# Design review: a nanobody against Desulfovibrio TonB

The starting design is a 122-residue nanobody (VHH) that uses all three CDR loops to sit against the energy transducer TonB from Desulfovibrio sp. All structures and binding effects here are model predictions, and experiments might show otherwise.

Target sequence, possibly a single domain of the protein: MEAPDTTVGGGGLNDVYMGQVMLAVRPNWSFTSATRLNLVCVVRVKVNLQGEVEKVDVTQSSGNAQYDSSAANAIWRTSRAGAFPPPPSEQYTELDLVFTLNELMGR

Starting design: QVQLQESGGGLVQAGGSLRLSCAASGNTSRILNMGWYRQAPGKERELVAGITINGVIDYADSVKGRFTISRDNAKNTVYLQMNSLKPEDTAVYYCAVRKLVSPPRSRLRDYWGQGTQVTVSS

In silico complex, binder last:
Amino acid sequence: MEAPDTTVGGGGLNDVYMGQVMLAVRPNWSFTSATRLNLVCVVRVKVNLQGEVEKVDVTQSSGNAQYDSSAANAIWRTSRAGAFPPPPSEQYTELDLVFTLNELMGR
Amino acid sequence: QVQLQESGGGLVQAGGSLRLSCAASGNTSRILNMGWYRQAPGKERELVAGITINGVIDYADSVKGRFTISRDNAKNTVYLQMNSLKPEDTAVYYCAVRKLVSPPRSRLRDYWGQGTQVTVSS
């Protein structure tokens, strides 16, 4: 089992950075569907210290290929726009991002 | 935080069947997936079967067609039906869950059971 992507203790630098990442990614996310399922996928992201995304891998599928692709595409768009926050240290260069449809839709 | 209780292991002859159960208790909110891993002596722990919150199932190639994972969300319980057992299935089987813990929502934590021995005699 790999070490978790998170830090113990909450409220520290890890919480701030991960929040900044999701704030930067969310505007670049779009998904059009009438589904009422709360789709969840997990995406592993490798990013360098300059904030350039190097790899995006859907490590837990939602079961909806279009939703999974929407999450991966949001990350790539954020990187291409130069908006992905640079990691504060090497321990933040591999991230697990959880895309929960209800949370992304504000419901 | 999350406690996992496995049951159903034991000794069985080749060709036989066992059903493992794993009940999750404690803070079971935001479980993203549950599954079974196994570890034989001298080998690395390997995924046997997993099921996500959305019902996506994954099996190790070595067990496809013989093992079936299922879950009862109301009881936070996952099951592994193991049919056509072979001596090479002998291992300690571990239940595992991965959940999102606060804060932030991108924090993932893995929880493991104590393990249950499955022994398949030839």
């Amino acid at each position: 089992m790999e070490a978790p992507d998170t830090t113990v203790g909450g409220g520290g630098l890890n919480d701030v950075y991960m929040g900044q990442v999701m704030l930067a990614v969310r505007p670049n996310w779009s998904f059009t569907s009438a589904t009422r399922l709360n789709l969840v996928c997990v995406v592993r992201v490798k990013v360098n210290l300059q904030g350039e995304v190097e790899k995006v891998d859907v490590t837990q599928s939602s079961g909806n290929a279009q939703y999974d692709s929407s999450a991966a595409n949001a990350i790539w768009r954020t990187s291409r726009a130069g908006a992905f926050p640079p990691p504060p240290s090497e321990q933040y260069t591999e991230l697990d991002l959880v895309f929960t449809l209800n949370e992304l839709m504000g419901r | 935080q999350v406690q996992l209780q496995e049951s159903g292991g034991g000794l069985v002859q080749a060709g036989g069947s066992l059903r493992l159960s794993c009940a999750a208790s404690g803070n079971t909110s935001r479980i993203l997936n549950m599954g079974w891993y196994r570890q034989a002596p001298g080998k690395e722990r390997e995924l046997v079967a997993g099921i996500t919150i959305n019902g996506v199932i994954d099996y190790a190639d070595s067990v496809k067609g013989r093992f079936t994972i299922s879950r009862d969300n109301a009881k936070n319980t996952v099951y592994l039906q193991m049919n056509s057992l072979k001596p090479e299935d002998t291992a300690v089987y571990y239940c595992a869950v991965r959940k999102l813990v606060s804060p932030p929502r991108s924090r993932l934590r893995d929880y493991w059971g104590q393990g249950t021995q499955v022994t398949v005699s030839s």

Numbering runs sequentially along each chain, not by an antibody scheme.

In CDR1, L32 rests on target V98 and makes a backbone hydrogen bond to target Q60, which binder N33 also touches and hydrogen-bonds. In CDR2, T52 lies against target Q60 and I53 against target V40, while N54 hydrogen-bonds to the backbone of target N38 and V40 and touches target S62. In CDR3, P104 and S106 meet the target's helical D15 and M18 respectively, R105 forms a salt bridge with target E103, and L108 covers the target's strand residues D96 and V98.

## CDR3 at target E103

Let's talk about R105F: it is predicted to help binding greatly. The arginine lies against target E103 and pairs with its charge, whereas the phenylalanine finds no stable partner. Elsewhere, binder N54 gains packing on target L39. Exposed salt bridges often repay little of the cost of shedding water, which may make this one dispensable, but the contacts do not explain so large a gain. This variant becomes the incumbent, the design on which further substitutions are made.

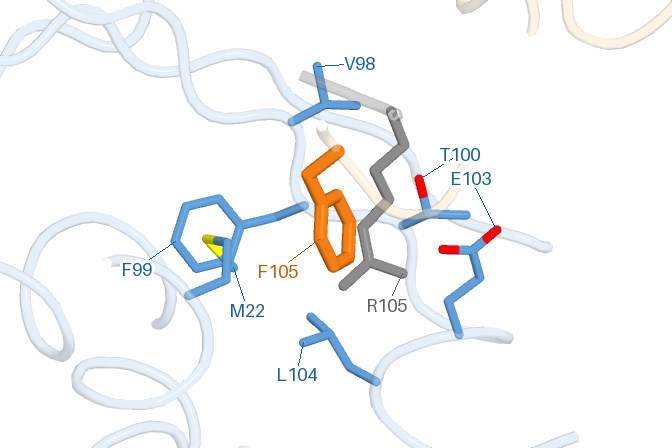
R105F near target M22, V98, T100 and E103, with the old side chain gray, the new one orange and target residues blue. These views use one predicted model apiece and draw its polar contacts as dashes; the discussion ignores those that don't recur across predictions.

## The CDR loops around target Q60, V40 and V98

In this model, T52L appears to leave the binder far worse at binding the target. The CDR2 threonine fits against target Q60, but with leucine the nanobody cannot be placed reliably. A longer side chain with no hydroxyl may be a poor match for close quarters beside a glutamine. The incumbent stays.

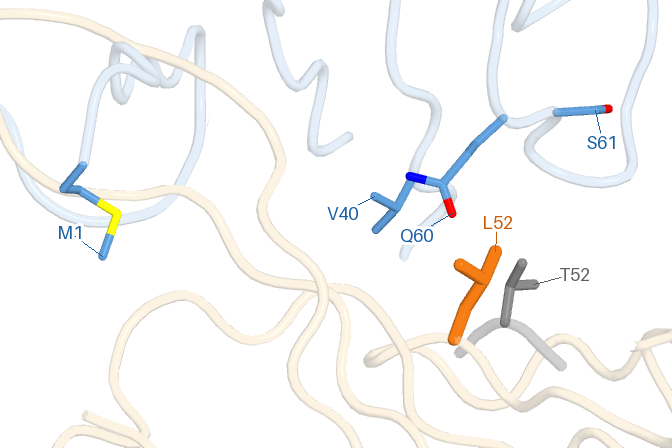
T52L with target M1, V40, Q60 and S61.

Introduced into this binder, I53H, V56A and R107S together are a large predicted setback for binding. In the incumbent, CDR2's I53 rests on target V40, V56 grazes the target's S61–G63 loop, and CDR3's R107 forms a salt bridge with target D15. The variant has no dependable binding mode. Histidine puts a polar ring where an aliphatic side chain meets valine, and serine cannot keep the charge pair. Either could account for the loss, and the set is dropped.

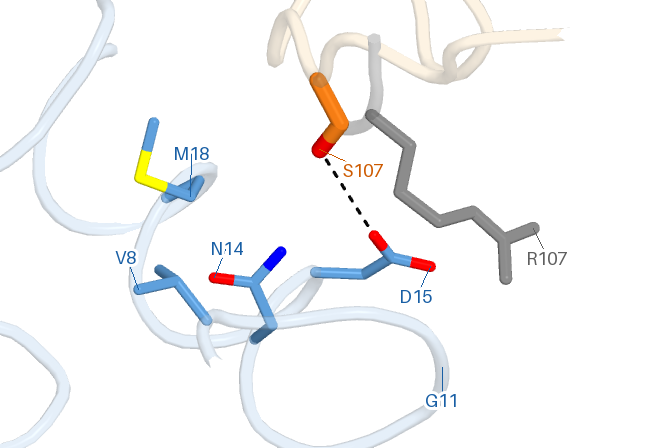
R107S with target V8, G11, N14, D15 and M18.

If G35S, D58F and R98Q are tested together, they are expected to come out far behind the incumbent. The original residues do little directly: G35 in CDR1 brushes target M1, D58 in CDR2 has no lasting contact, and R98 in CDR3 skims target A3, P4 and D5. Yet the variant's placement is uncertain, which such light contacts hardly explain. An effect on the nanobody's own loop shape is possible. None is kept.

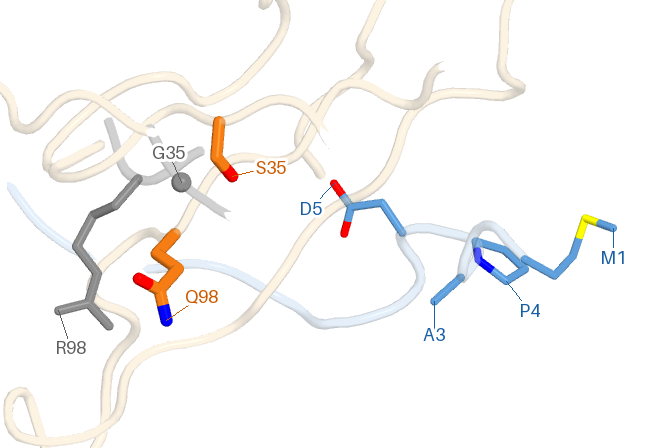
R98Q and G35S with target M1, A3, P4 and D5.

For the binder in complex with the target, the L32A, R107K and L108F variant is computed to reduce affinity sharply. Binder L32 and L108 both rest on target V98, with L108 also on target D96, and R107 pairs with target D15. No convincing complex emerges after the changes. Alanine removes hydrophobic surface, phenylalanine adds a rigid ring, and lysine keeps the charge but alters its geometry. Disturbed packing around target V98 is a plausible cause, though not an isolated one. The incumbent stands.

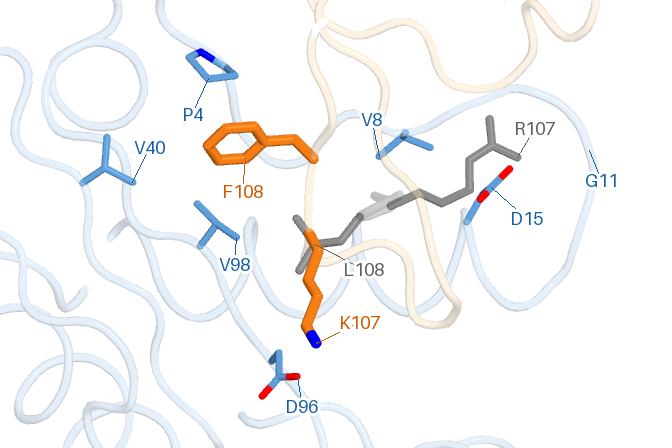
L108F and R107K with target D15, V40, D96 and V98.

Bottom line on N33V with M34Y: much poorer predicted binding. In the incumbent's CDR1, N33 hydrogen-bonds to target Q60 and leans on target M1, which binder M34 only brushes. The variant has no settled position on the target. Valine's side chain cannot make that hydrogen bond, and tyrosine may crowd a position that usually faces the nanobody's core. Both are discarded.

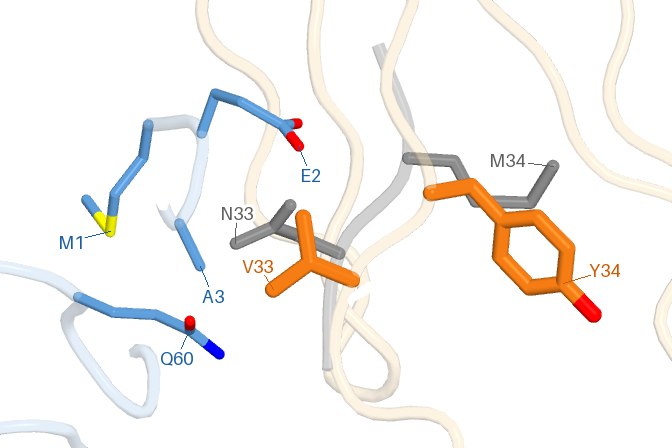
N33V and M34Y with target M1, E2, A3 and Q60.

Let's talk about T52I: it is predicted to hurt binding badly. Threonine's fit against target Q60 again gives way to an uncertain complex. Isoleucine keeps threonine's beta branching, so branching alone seems insufficient; small size, the hydroxyl or both may matter. T52 stays.

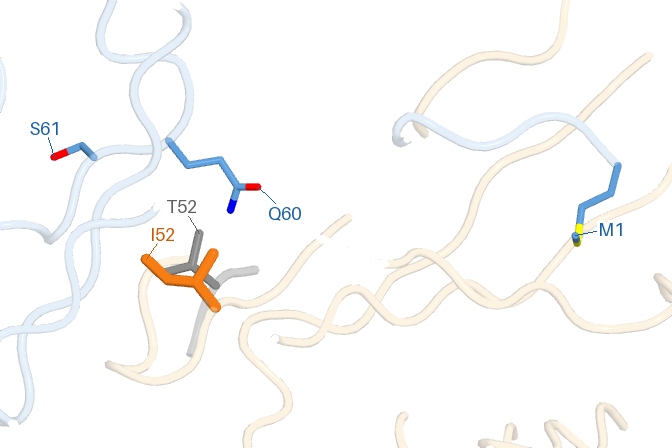
T52I with target M1, Q60 and S61.

## CDR3 beside target D96 and the N-terminal stretch

In this model, P104A with D110Q appears to leave the binder better at binding the target. P104 has no persistent contact in the incumbent, while alanine lightly touches the target's helical G19 and M22. Binder D110 sits near the like charge of target D5, and glutamine removes that charge without gaining a partner. The pose shifts, with binder R98 forming a salt bridge to target D96 and binder R107 hydrogen-bonding to the backbone of target G9. Less repulsion or a freer loop backbone could each contribute. Both substitutions enter the incumbent.

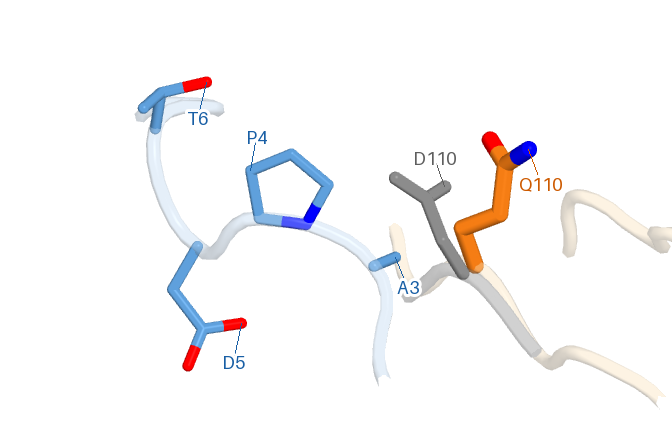
D110Q with target A3, P4, D5 and T6.

Introduced into this binder, V56G, R98V and L100R are a major setback for modelled binding. Beforehand, binder V56 skims the target's S61–G63 loop, R98 bonds to target T7 and D96, and L100 rests on target V98. Afterwards no trustworthy arrangement is found. Valine cannot reproduce arginine's polar contacts, the new arginine brings charge to a hydrophobic contact, and glycine may loosen CDR2. Their shares of the loss are unknown, and none is retained.

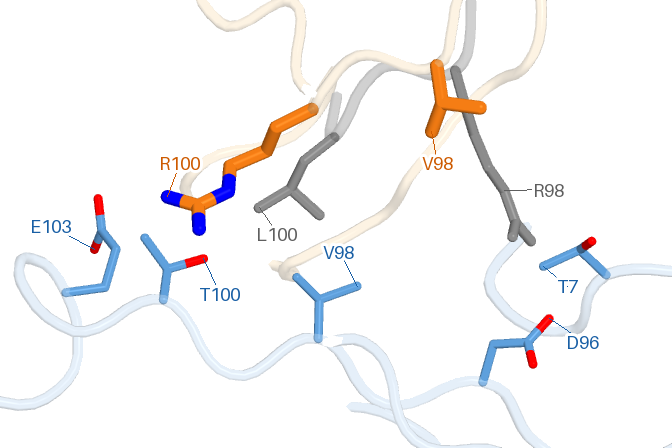
R98V and L100R, with the variant laid onto the earlier design's pose, near target T7, D96, V98, T100 and E103.

## CDR1 and CDR2 hydrogen bonds

If N33Y, N54D and V56A are tested together, the prediction is that they fall far behind the incumbent. Binder N33 hydrogen-bonds to target Q60. N54 bonds to the backbone of target N38 and V40 while lying against target L39 and S62, and binder V56 is peripheral. The variant cannot be positioned with confidence. Tyrosine is much bulkier than asparagine, and aspartate exchanges a hydrogen-bond donor for a charge, so either may disrupt these polar contacts. The incumbent is unchanged.

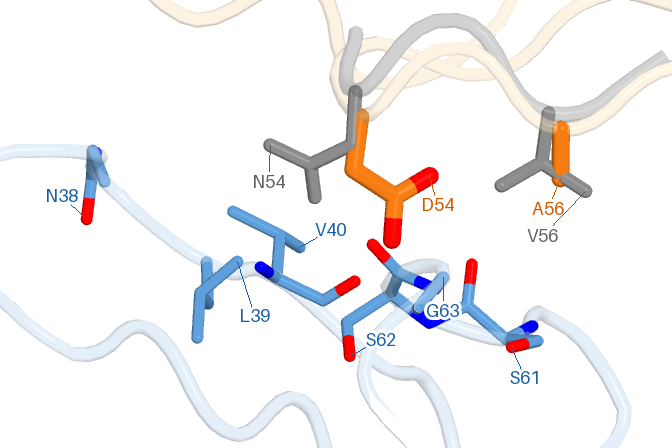
N54D and V56A, with the variant laid onto the earlier design's pose, near target N38–V40 and S61–G63.

## CDR3 across the target's helix and strands

For the binder in complex with the target, the V101I, F105V and Q110D variant is predicted to enhance affinity. Binder F105, by now resting on target D15 and G19, becomes a valine that keeps the D15 contact. Positions 101 and 110 have no stable partner before or after. Binder L32 gains packing on target V40, and S106 on target L97 and V98, while binder R98 loses its salt bridge to target D96. The smaller valine may let CDR3 settle against the strand, but no substitution can be credited alone. All three carry forward, restoring aspartate at 110.

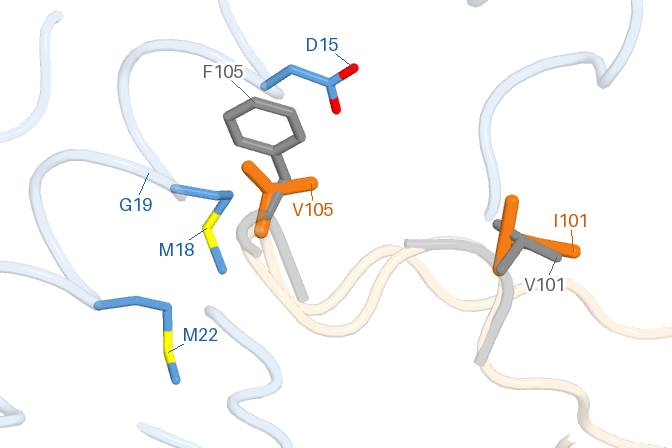
F105V and V101I with target D15, M18, G19 and M22.

Bottom line on R98L with L108R: far poorer computed binding. Binder R98 only grazes target D96, and its leucine replacement has no lasting contact. Binder L108 covers target D96 and V98, whereas arginine ends up near the like charge of target R44. The pose moves, and binder L32 loses both its backbone hydrogen bond to target Q60 and its packing on target V98. Trading hydrophobic packing for repulsion is a likely cause, though R98L may contribute. Neither is adopted.

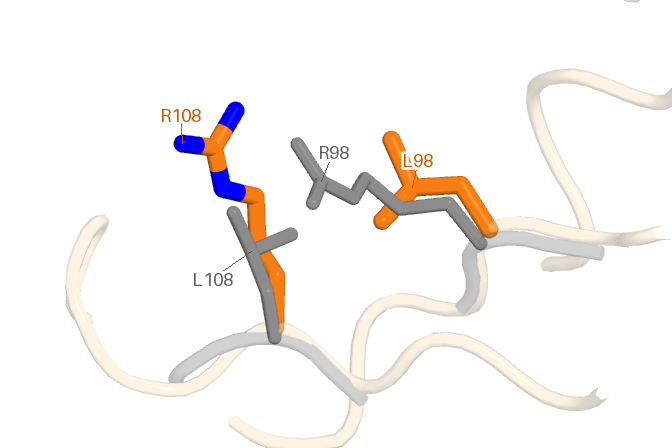
L108R and R98L, with the old binder laid onto the new pose and no target residue close enough to draw.

## Packing at target Q60 and V98

Let's talk about T52N: it is expected to hurt binding severely. Where threonine rests on target Q60, asparagine instead hydrogen-bonds to the backbone of target S61. Binder L32 also loses its hold on target Q60 and V98, so the new bond seems to come at the expense of CDR1's seating. Leucine, isoleucine and asparagine are all larger than threonine, suggesting a tight steric limit regardless of polarity. The incumbent keeps T52.

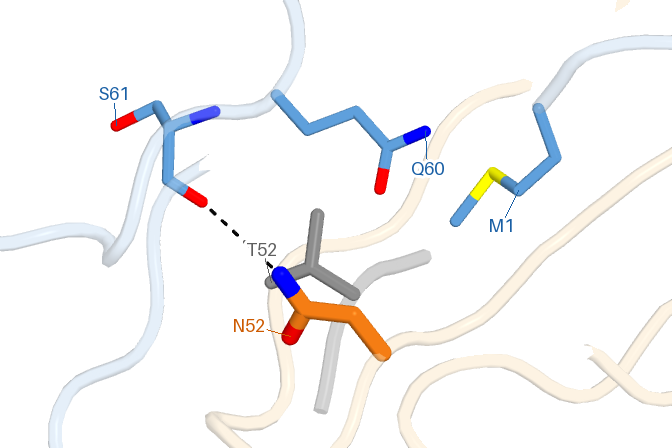
T52N with target M1, Q60 and S61.

In this model, L100N with D110Q appears to leave the binder worse at binding the target. Leucine's packing on target V98 dwindles to a light touch with asparagine, and Q110 just reaches target A3. Binder R98 regains its salt bridge to target D96, but L32 comes off target V40 and binder P103 off target E103. Since D110Q also features in an improved variant, the polar residue at 100 is the likelier cause, although it is not isolated. The pair is set aside.

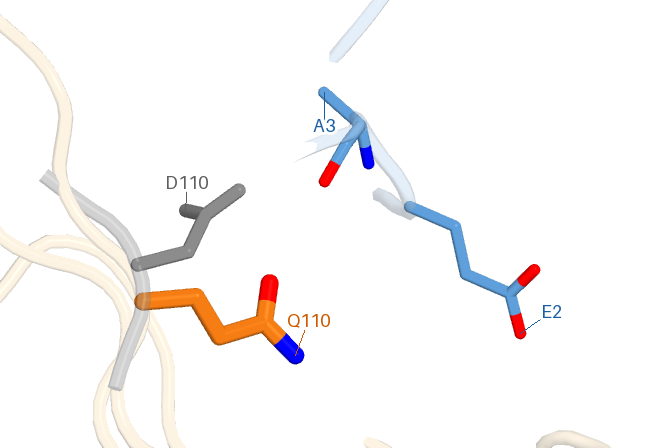
D110Q with target E2 and A3.

## The tip of CDR3

Introduced into this binder, S102N is predicted to be a roughly neutral change for binding. Neither serine nor asparagine holds a contact with the target, as might be expected of small polar residues facing solvent. The incumbent keeps serine.

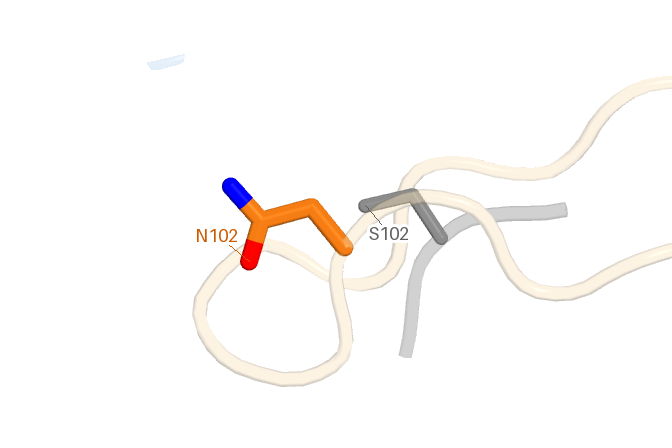
S102N, with no target residue close enough to draw.

If S102N and V105I are tested together, they are expected to come out about level with the incumbent. Position 102 again has no steady partner. Isoleucine keeps valine's contact with target D15 and extends to target M18, but the added packing brings no evident benefit. Neither is carried forward.

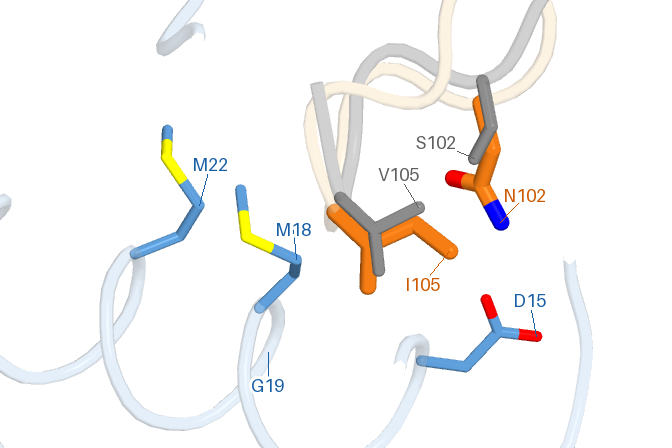
V105I and S102N with target D15, M18, G19 and M22.

## The interface as a whole

The best design overall differs from the start by V101I, P104A and R105V. It is predicted to bind far better, and its interface is modelled with confidence.

Final design: QVQLQESGGGLVQAGGSLRLSCAASGNTSRILNMGWYRQAPGKERELVAGITINGVIDYADSVKGRFTISRDNAKNTVYLQMNSLKPEDTAVYYCAVRKLISPAVSRLRDYWGQGTQVTVSS

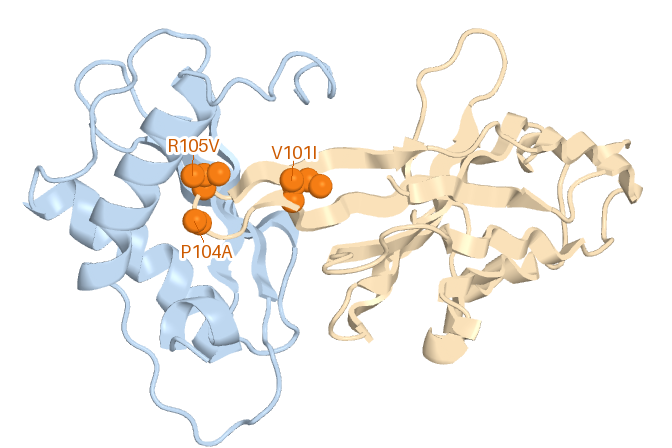
The whole final complex, with the target pale blue, the binder pale orange and the side chains that differ from the start as orange spheres.

The predictions favor aliphatic side chains over the target's strands: binder L32, L100 and L108 on target V98, and L32 and I53 on target V40. Small polar residues flank this patch, with binder N33 and T52 at target Q60, N54 bonding to the backbone of target N38 and V40, and S106 to the backbone of target V98. Threonine at 52 has the firmest support, since three single substitutions each fare far worse. The other preferences are inferred from contacts and combined changes.

At the target's helical D15, the favored arrangement is a salt bridge from binder R107 and an uncharged side chain at 105, where valine and isoleucine look comparable. Binder position 102 accepts serine or asparagine.

The predictions argue against enlarging T52, replacing the hydrogen-bonding asparagines, or putting polar or charged residues in place of the leucines on target V98. They also discourage chasing an extra salt bridge or hydrogen bond when it costs L32 its packing.